# Reading the interface between a minibinder and a PepSY domain

An exposed β-strand edge poses a mixed chemical problem. Its backbone offers hydrogen bonds only to a well-aligned partner, while the side chains around it may be charged in one place and oily in the next. Our target, a PepSY domain-containing protein from Rhodovarius crocodyli, presents such an edge, rich in glutamates and flanked by helices bearing leucines and a phenylalanine.

Target sequence: MRRMLTIAGMGTLLLLGATHLAPAADDHERARRAFEAGEIRSLAEILTTVEERYLGRVIEAELEREDGIWQYEIKVQPPTGRPYKVEVNATTGEILRASGQAQERPR

The 83-residue minibinder pairs its second strand with that edge and lays its second helix against the neighbouring helices.

Starting binder: MSEDNVIYEVVVARKDPGRLRFREHFFSERAPAEALLERFRAEGLPAELAPRPVEDGPHPPPGPFTAEVAEAFERVFREVLGR

This is the structural model for those sequences.
Amino acid sequence: MRRMLTIAGMGTLLLLGATHLAPAADDHERARRAFEAGEIRSLAEILTTVEERYLGRVIEAELEREDGIWQYEIKVQPPTGRPYKVEVNATTGEILRASGQAQERPR
Amino acid sequence: MSEDNVIYEVVVARKDPGRLRFREHFFSERAPAEALLERFRAEGLPAELAPRPVEDGPHPPPGPFTAEVAEAFERVFREVLGR
């Protein structure tokens, strides 16, 4: 399976040395520094929290920075129905929202 | 016979532009899970395999997130971040 991510950041505001902000080139180092500084909880900790509350199994997780906030986007496959998404603040562990047909575990 | 009441999870991580992505693959038998793990590792991707219990009943959902599964995810997470 091949995934192609096309990143082209070229602005006309630059002179000779075309400078573009390449968040992709810095994002992984930024994430690493944030984790080392204690600003990001580990994936395992976050998944434990999500699966204690929501029914289904995690099939995908993404760590990203949005609007200055580190967050995990967790995709959960319930026993029946389409996958749904749970968004978690990666710093505090708070569940920010659940979208789709989210299914909470009993109790 | 394969192990009753478990599934085998393979977790893999990728560095995508702007994010880190983690994906799970589930198998009822260990052999195909091990084959997939080897392919991910041959590609140089952080990946781990862990068994996970299932709950009783027809079409059982995954059981609780065990310490063994959590440790596998933790190893993949730390590896993709570069230690």
């Amino acid at each position: 399976m091949r995934r192609m991510l096309t990143i082209a950041g070229m602005g006309t505001l630059l002179l000779l040395g075309a400078t573009h902000l390449a968040p992709a080139a810095d994002d992984h180092e930024r994430a690493r520094r944030a984790f080392e500084a204690g600003e990001i909880r580990s994936l395992a900790e976050i998944l434990t929290t999500v699966e204690e509350r929501y029914l289904g199994r995690v099939i995908e997780a993404e760590l990203e920075r949005e609007d200055g906030i580190w967050q995990y986007e967790i995709k959960v496959q319930p026993p029946t129905g389409r996958p749904y998404k749970v968004e978690v603040n990666a710093t505090t562990g708070e569940i920010l929202r659940a979208s789709g047909q989210a299914q909470e575990r009993p109790r | 016979m394969s192990e009753d009441n478990v599934i085998y999870e393979v977790v893999v991580a990728r560095k995508d532009p702007g994010r880190l992505r983690f994906r799970e693959h589930f198998f009822s038998e260990r052999a195909p899970a091990e084959a997939l793990l080897e392919r991910f590792r041959a590609e140089g991707l952080p990946a781990e395999l862990a068994p996970r219990p299932v709950e009783d009943g027809p079409h059982p959902p995954p059981g609780p997130f065990t310490a063994e599964v959590a440790e596998a995810f933790e190893r993949v997470f730390r590896e993709v971040l570069g230690r």

All structures and effects described here are a model's predictions, unverified by measurement. Each round makes one or more substitutions in the incumbent, the best binder so far, and compares the variant with it.

## Round 1: R23->Y

Let's talk about R23->Y. It is predicted to hurt binding badly. In the incumbent, R23 sits on the binder's second strand and forms a salt bridge with target E60. Tyrosine has no positive charge to offer that carboxylate, which may be why the model cannot place the variant reliably. The starting design remains the incumbent.

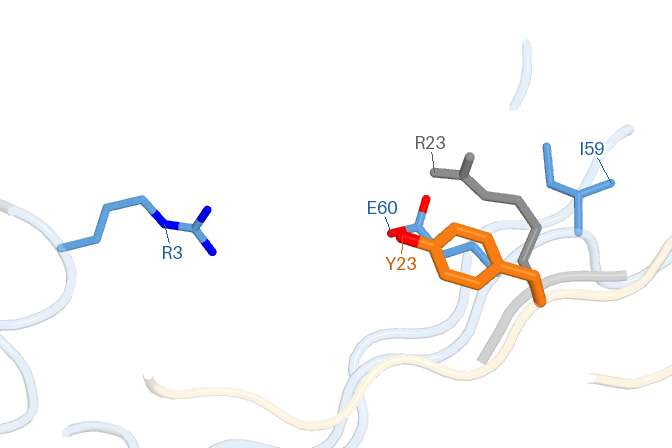
R23->Y near target R3, I59 and E60, with the old side chain gray, the new one orange and target residues blue. Here and below, any dashes link polar atoms that lie close in one sampled model; the text goes by what most predictions agree on, which may be fewer bonds.

## Round 2: E74->H

For the E74->H variant, predicted affinity falls far below the incumbent's. E74, on the binder's second helix, hydrogen-bonds to target S42. Histidine can form hydrogen bonds too, but its ring differs from a carboxylate in reach, charge and geometry. With no dependable structure for the variant, that mismatch is only a plausible explanation. E74 stays.

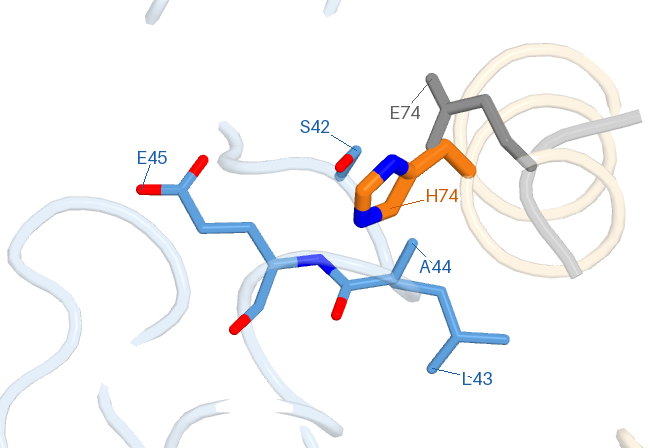
E74->H, overlaid on the incumbent's pose, beside target S42, L43, A44 and E45.

## Round 3: P17->G and L20->I

The variant with P17->G and L20->I is one to drop: it is expected to bind far worse. Binder P17, in a loop, only grazes target A24. Binder L20 rests against target H28 and L63 and pairs its backbone with L63. Glycine may loosen the loop, and isoleucine, branching nearer the backbone, may fit poorly. The variant's placement is uncertain, and neither substitution can be blamed separately.

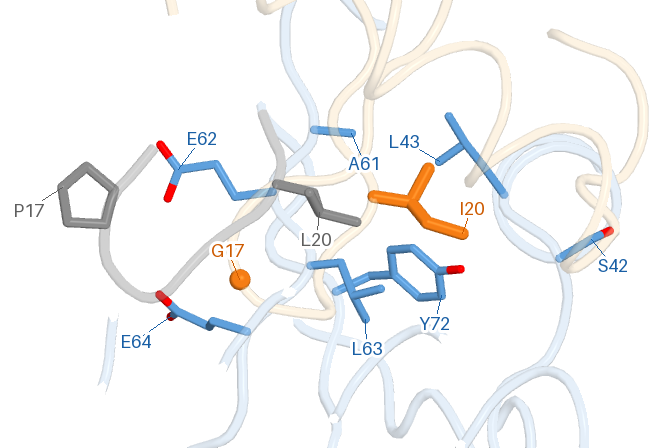
P17->G and L20->I, overlaid on the incumbent's pose, near target L43, L63 and Y72.

## Round 4: F77->L

Should the binder carry F77->L, its affinity is predicted to fall steeply. F77 reaches from the binder's second helix to target F35, L43 and L63, bridging helices and strand. Leucine is also hydrophobic, but it is smaller and lacks a flat face, so it probably cannot span this patch. No convincing complex emerges, and F77 is retained.

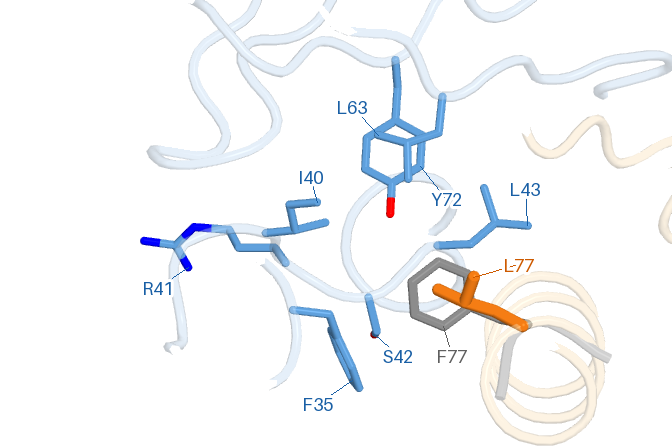
F77->L, overlaid on the incumbent's pose, among target F35, L43, L63 and Y72.

## Round 5: F22->W

The F22->W variant, built from the incumbent, is modelled as much the weaker binder. Binder F22 nestles against target L43 and A61 while its backbone hydrogen-bonds to that of A61. The variant has no trustworthy pose, but if this space is closely matched to a phenyl ring, a larger indole could disturb both packing and strand pairing. The incumbent stands.

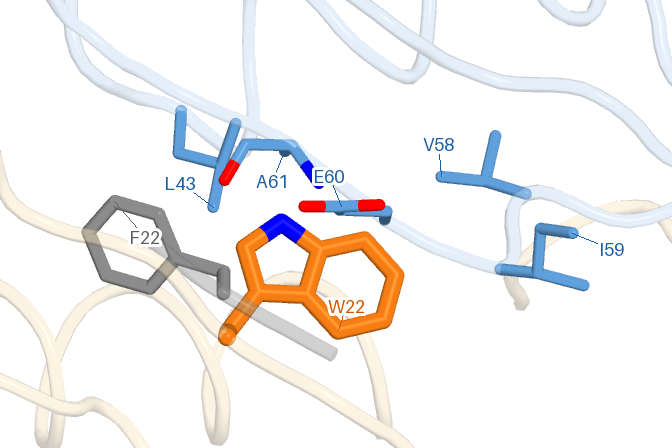
F22->W beside target L43 and the strand from V58 to A61.

## Round 6: F73->Y

Consider F73->Y. It is predicted to help binding. On the binder's second helix, F73 lies against target L43 and L47. Tyrosine preserves those contacts and also reaches target A44. No hydrogen bond to the target appears for the new hydroxyl, so the benefit may come from covering the target helix more fully. This variant becomes the incumbent.

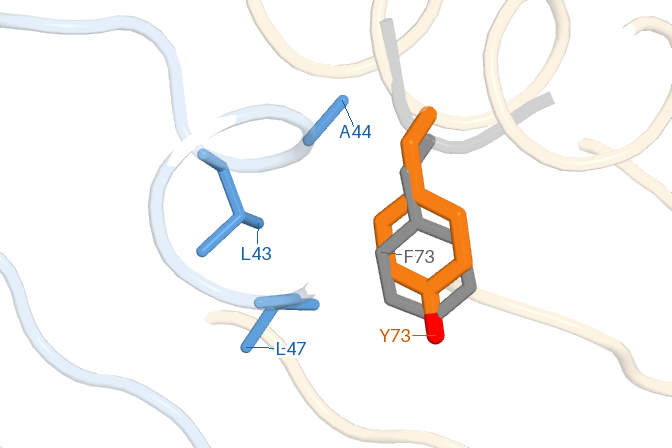
F73->Y with target L43, A44 and L47.

## Round 7: R19->L

With R19->L, computed affinity drops sharply relative to the incumbent. R19, at the start of the binder's second strand, lies along target E62 and E64, forms salt bridges with both, and makes a backbone hydrogen bond to target H28. Leucine cannot balance those acidic side chains, a likely reason the variant finds no settled position. R19 stays.

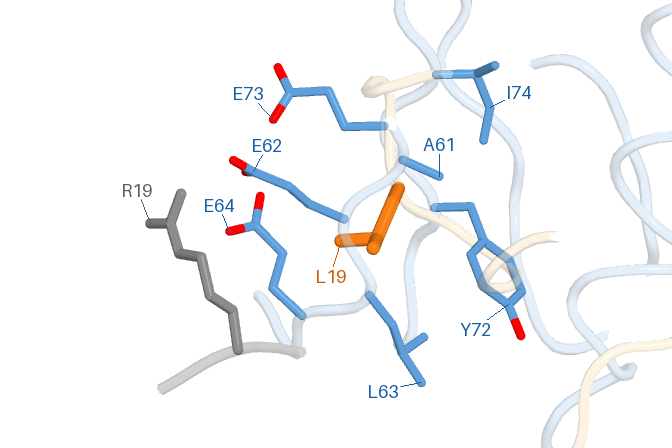
R19->L, overlaid on the incumbent's pose, near target E62, L63 and E64.

## Round 8: F77->E

The F77->E variant is set aside, with far worse predicted binding. In the present incumbent, binder F77 touches target F35, S42 and L43. Burying a carboxylate in this largely nonpolar patch would mean stripping away its water with little compensation. Although the variant's contacts are unresolved, this result and the leucine result together suggest a need for a large hydrophobic ring.

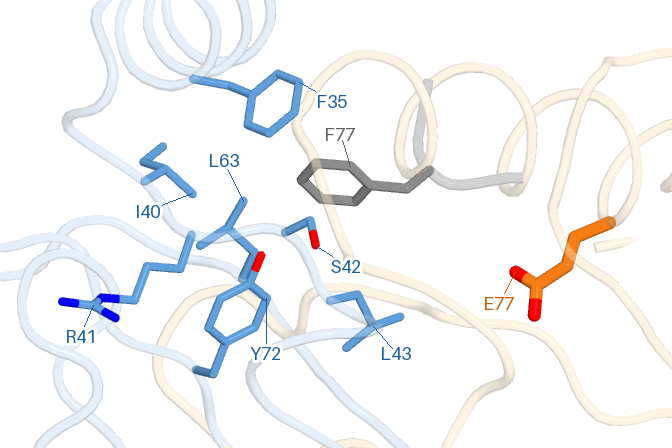
F77->E, overlaid on the incumbent's pose, among target F35, S42 and L43.

## Round 9: G18->M and R19->E

If the binder carries G18->M and R19->E, its affinity is expected to plunge. Binder G18, in a loop, only brushes the target, whereas R19 pairs with target E62 and E64. Glutamate would turn that attraction into repulsion, and methionine may strain a turn suited to glycine. Round 7 makes the lost arginine a reasonable suspect, but the variant cannot be placed with confidence and methionine's share is unknown. Neither substitution is kept.

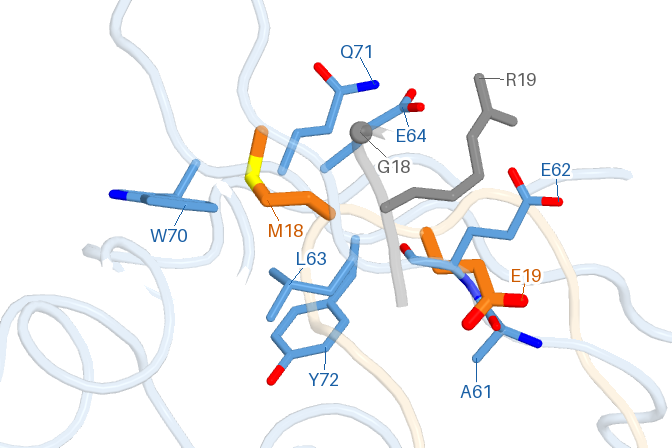
G18->M and R19->E, overlaid on the incumbent's pose, near target E62, L63, E64 and W70.

## Round 10: F22->R

Built from the incumbent, the F22->R variant is predicted to be a far weaker binder. Arginine might seem suited to an acidic target, but binder F22 faces the nonpolar target residues L43 and A61. The model offers no reliable arrangement for the variant. As with tryptophan, the likely lesson is that this spot suits a plain phenyl ring, so F22 remains.

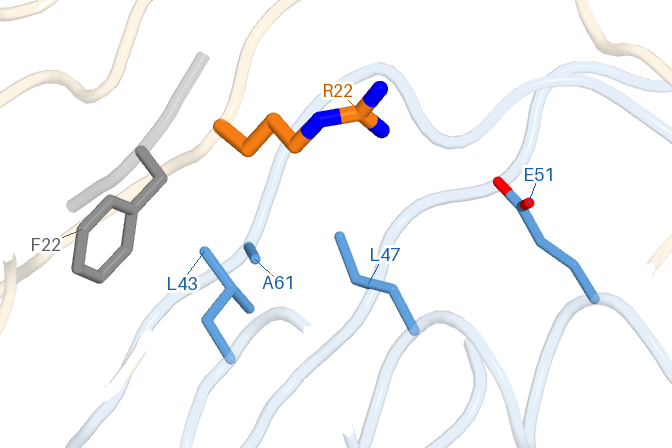
F22->R, overlaid on the incumbent's pose, with target L43, L47, E51 and A61.

## Round 11: L81->N

Let's look at L81->N. In the model, it hurts binding severely. L81, near the end of the binder's second helix, leans on target A31, R32 and F35. Asparagine is similarly branched but ends in a polar amide, so it probably gives up hydrophobic contact that holds this end down. The variant's binding mode is unclear, and L81 is kept.

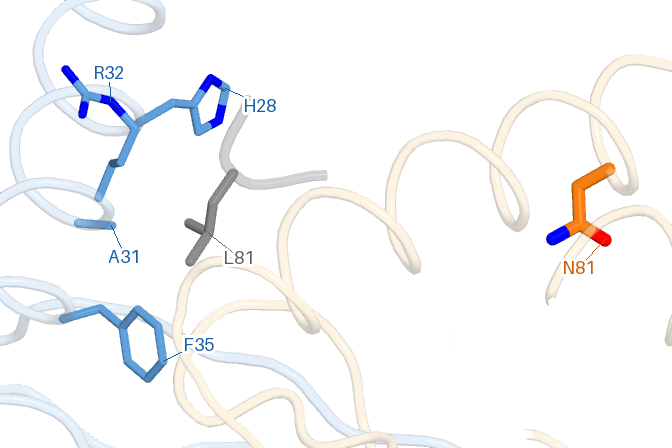
L81->N, overlaid on the incumbent's pose, beside target H28, A31, R32 and F35.

## Round 12: F26->Y and F65->I

For the variant with F26->Y and F65->I, predicted affinity rises above the incumbent's. On the binder's second strand, F26 lies against target R57. Tyrosine keeps that contact, extends to target V58 and hydrogen-bonds to its backbone. In a binder loop, F65 touches target A44, L47 and E51, while the smaller isoleucine meets L47 and T48.

Satisfying an exposed backbone group is an attractive explanation, but a better-fitting loop could matter too, and this comparison cannot divide the credit. Both substitutions enter the incumbent.

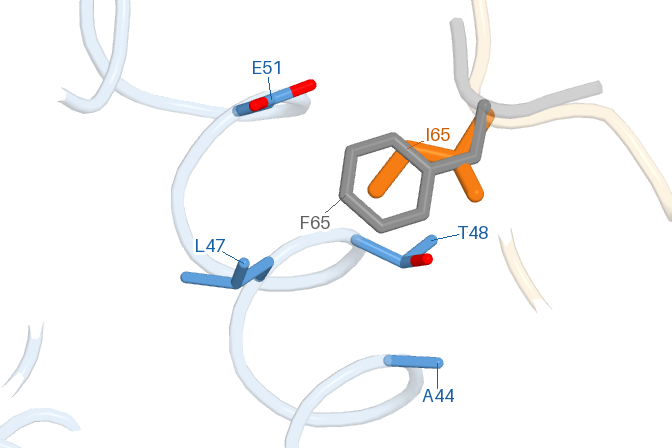
F65->I with target A44, L47, T48 and E51.

## Round 13: R21->H and F22->Y

The variant with R21->H and F22->Y is discarded: its computed binding is much worse. Binder R21 stretches across target E60 and E62, where a shorter, mostly neutral histidine should be less complementary. At binder position 22, tyrosine would bring a hydroxyl into the nonpolar setting of target L43 and A61. Either or both could be responsible, and there is no credible pose to help decide.

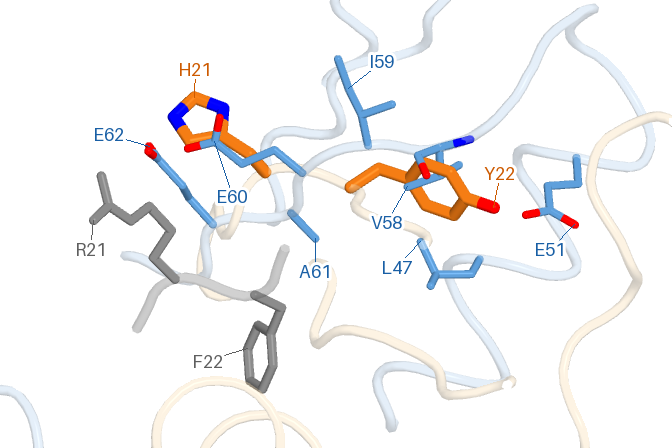
R21->H and F22->Y, overlaid on the incumbent's pose, near target L47, E60, A61 and E62.

## Round 14: Y73->L and L81->Y

Should the binder carry Y73->L and L81->Y, its modelled affinity will fall a long way. Both positions lie on the binder's second helix. Leucine removes the ring covering target L43, A44 and L47, while tyrosine adds bulk against target A31, R32 and F35. One site may be underfilled and the other crowded, though the variant's geometry is uncertain and the effects are inseparable. The incumbent is unchanged.

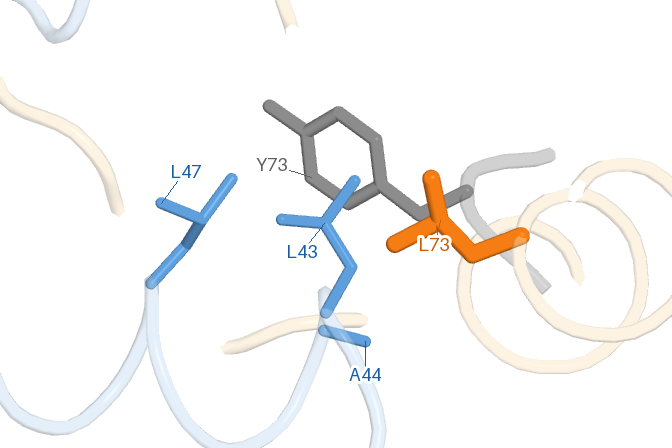
Y73->L, overlaid on the incumbent's pose, with target L43, A44 and L47.

## Round 15: Y26->W

The Y26->W variant, made from the incumbent, is predicted to bind about equally well. Like tyrosine, tryptophan rests on target R57 and hydrogen-bonds to the backbone of target V58, presumably through its ring NH. Packing against V58 is lost, as is the contact between binder I65 and target T48, at little apparent cost. Either ring seems able to serve here, and without a gain Y26 stays.

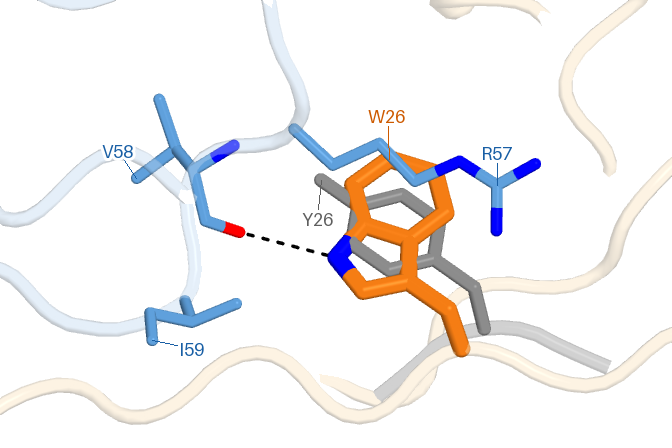
Y26->W beside target R57, V58 and I59.

## Round 16: E24->F

Let's turn to E24->F. It is predicted to improve binding. E24, on the binder's second strand, contacts target V58 and I59, pairs its backbone with I59, and hydrogen-bonds to the backbone of target E60. Phenylalanine gives up the bond to E60 but preserves the other contacts, and its packing extends to target L43, L47 and E60. Meanwhile, binder I65 trades contact with target T48 for A44.

The ring probably joins the paired strand to the hydrophobic face of the target helix, more than repaying the lost hydrogen bond. The variant becomes the incumbent.

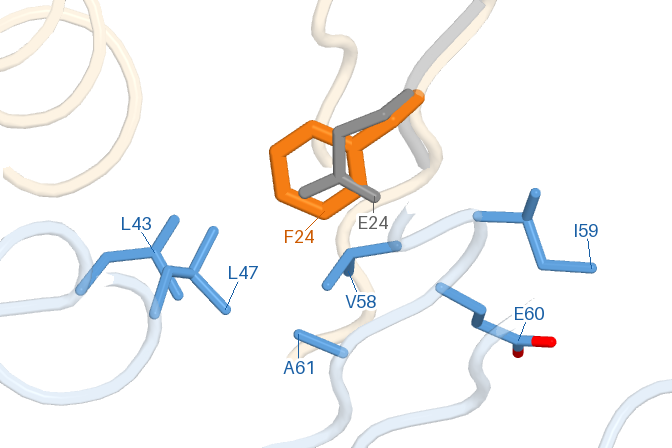
E24->F among target L43, L47, V58, I59 and E60.

## What this target wants from a binder

The best design overall carries E24->F, F26->Y, F65->I and F73->Y. Its interface is modelled with confidence, and it is predicted to bind far better than the start.

Final binder: MSEDNVIYEVVVARKDPGRLRFRFHYFSERAPAEALLERFRAEGLPAELAPRPVEDGPHPPPGPITAEVAEAYERVFREVLGR

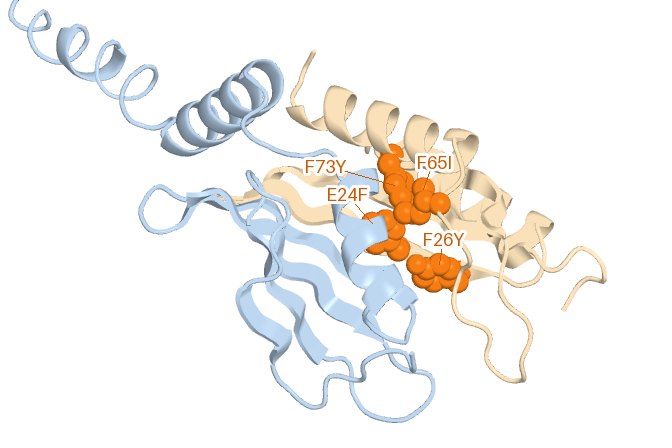
The final complex, with the target pale blue, the binder pale orange and side chains that differ from the start as orange spheres.

The predictions favor a strand whose backbone pairs binder positions 20, 22 and 24 with target L63, A61 and I59. Toward the target's hydrophobic surface, they favor phenylalanine at 22 and 24, with leucine retained at 20. Binder position 26 accommodates a ring that can donate a hydrogen bond, either tyrosine or tryptophan. Toward the target's glutamates, they favor arginine at 19 and 23, and perhaps at 21, which is varied only in a pair.

On the binder's helix, the preferred set is Y73, E74, F77 and L81, with I65 in the loop nearby. R23 and E74 are not among the final design's main contacts, so the case for them rests on the starting design.

The predictions argue against removing positive charge opposite the glutamates, putting charged or strongly polar groups at binder positions 22, 77 or 81, enlarging F22, or shrinking F77.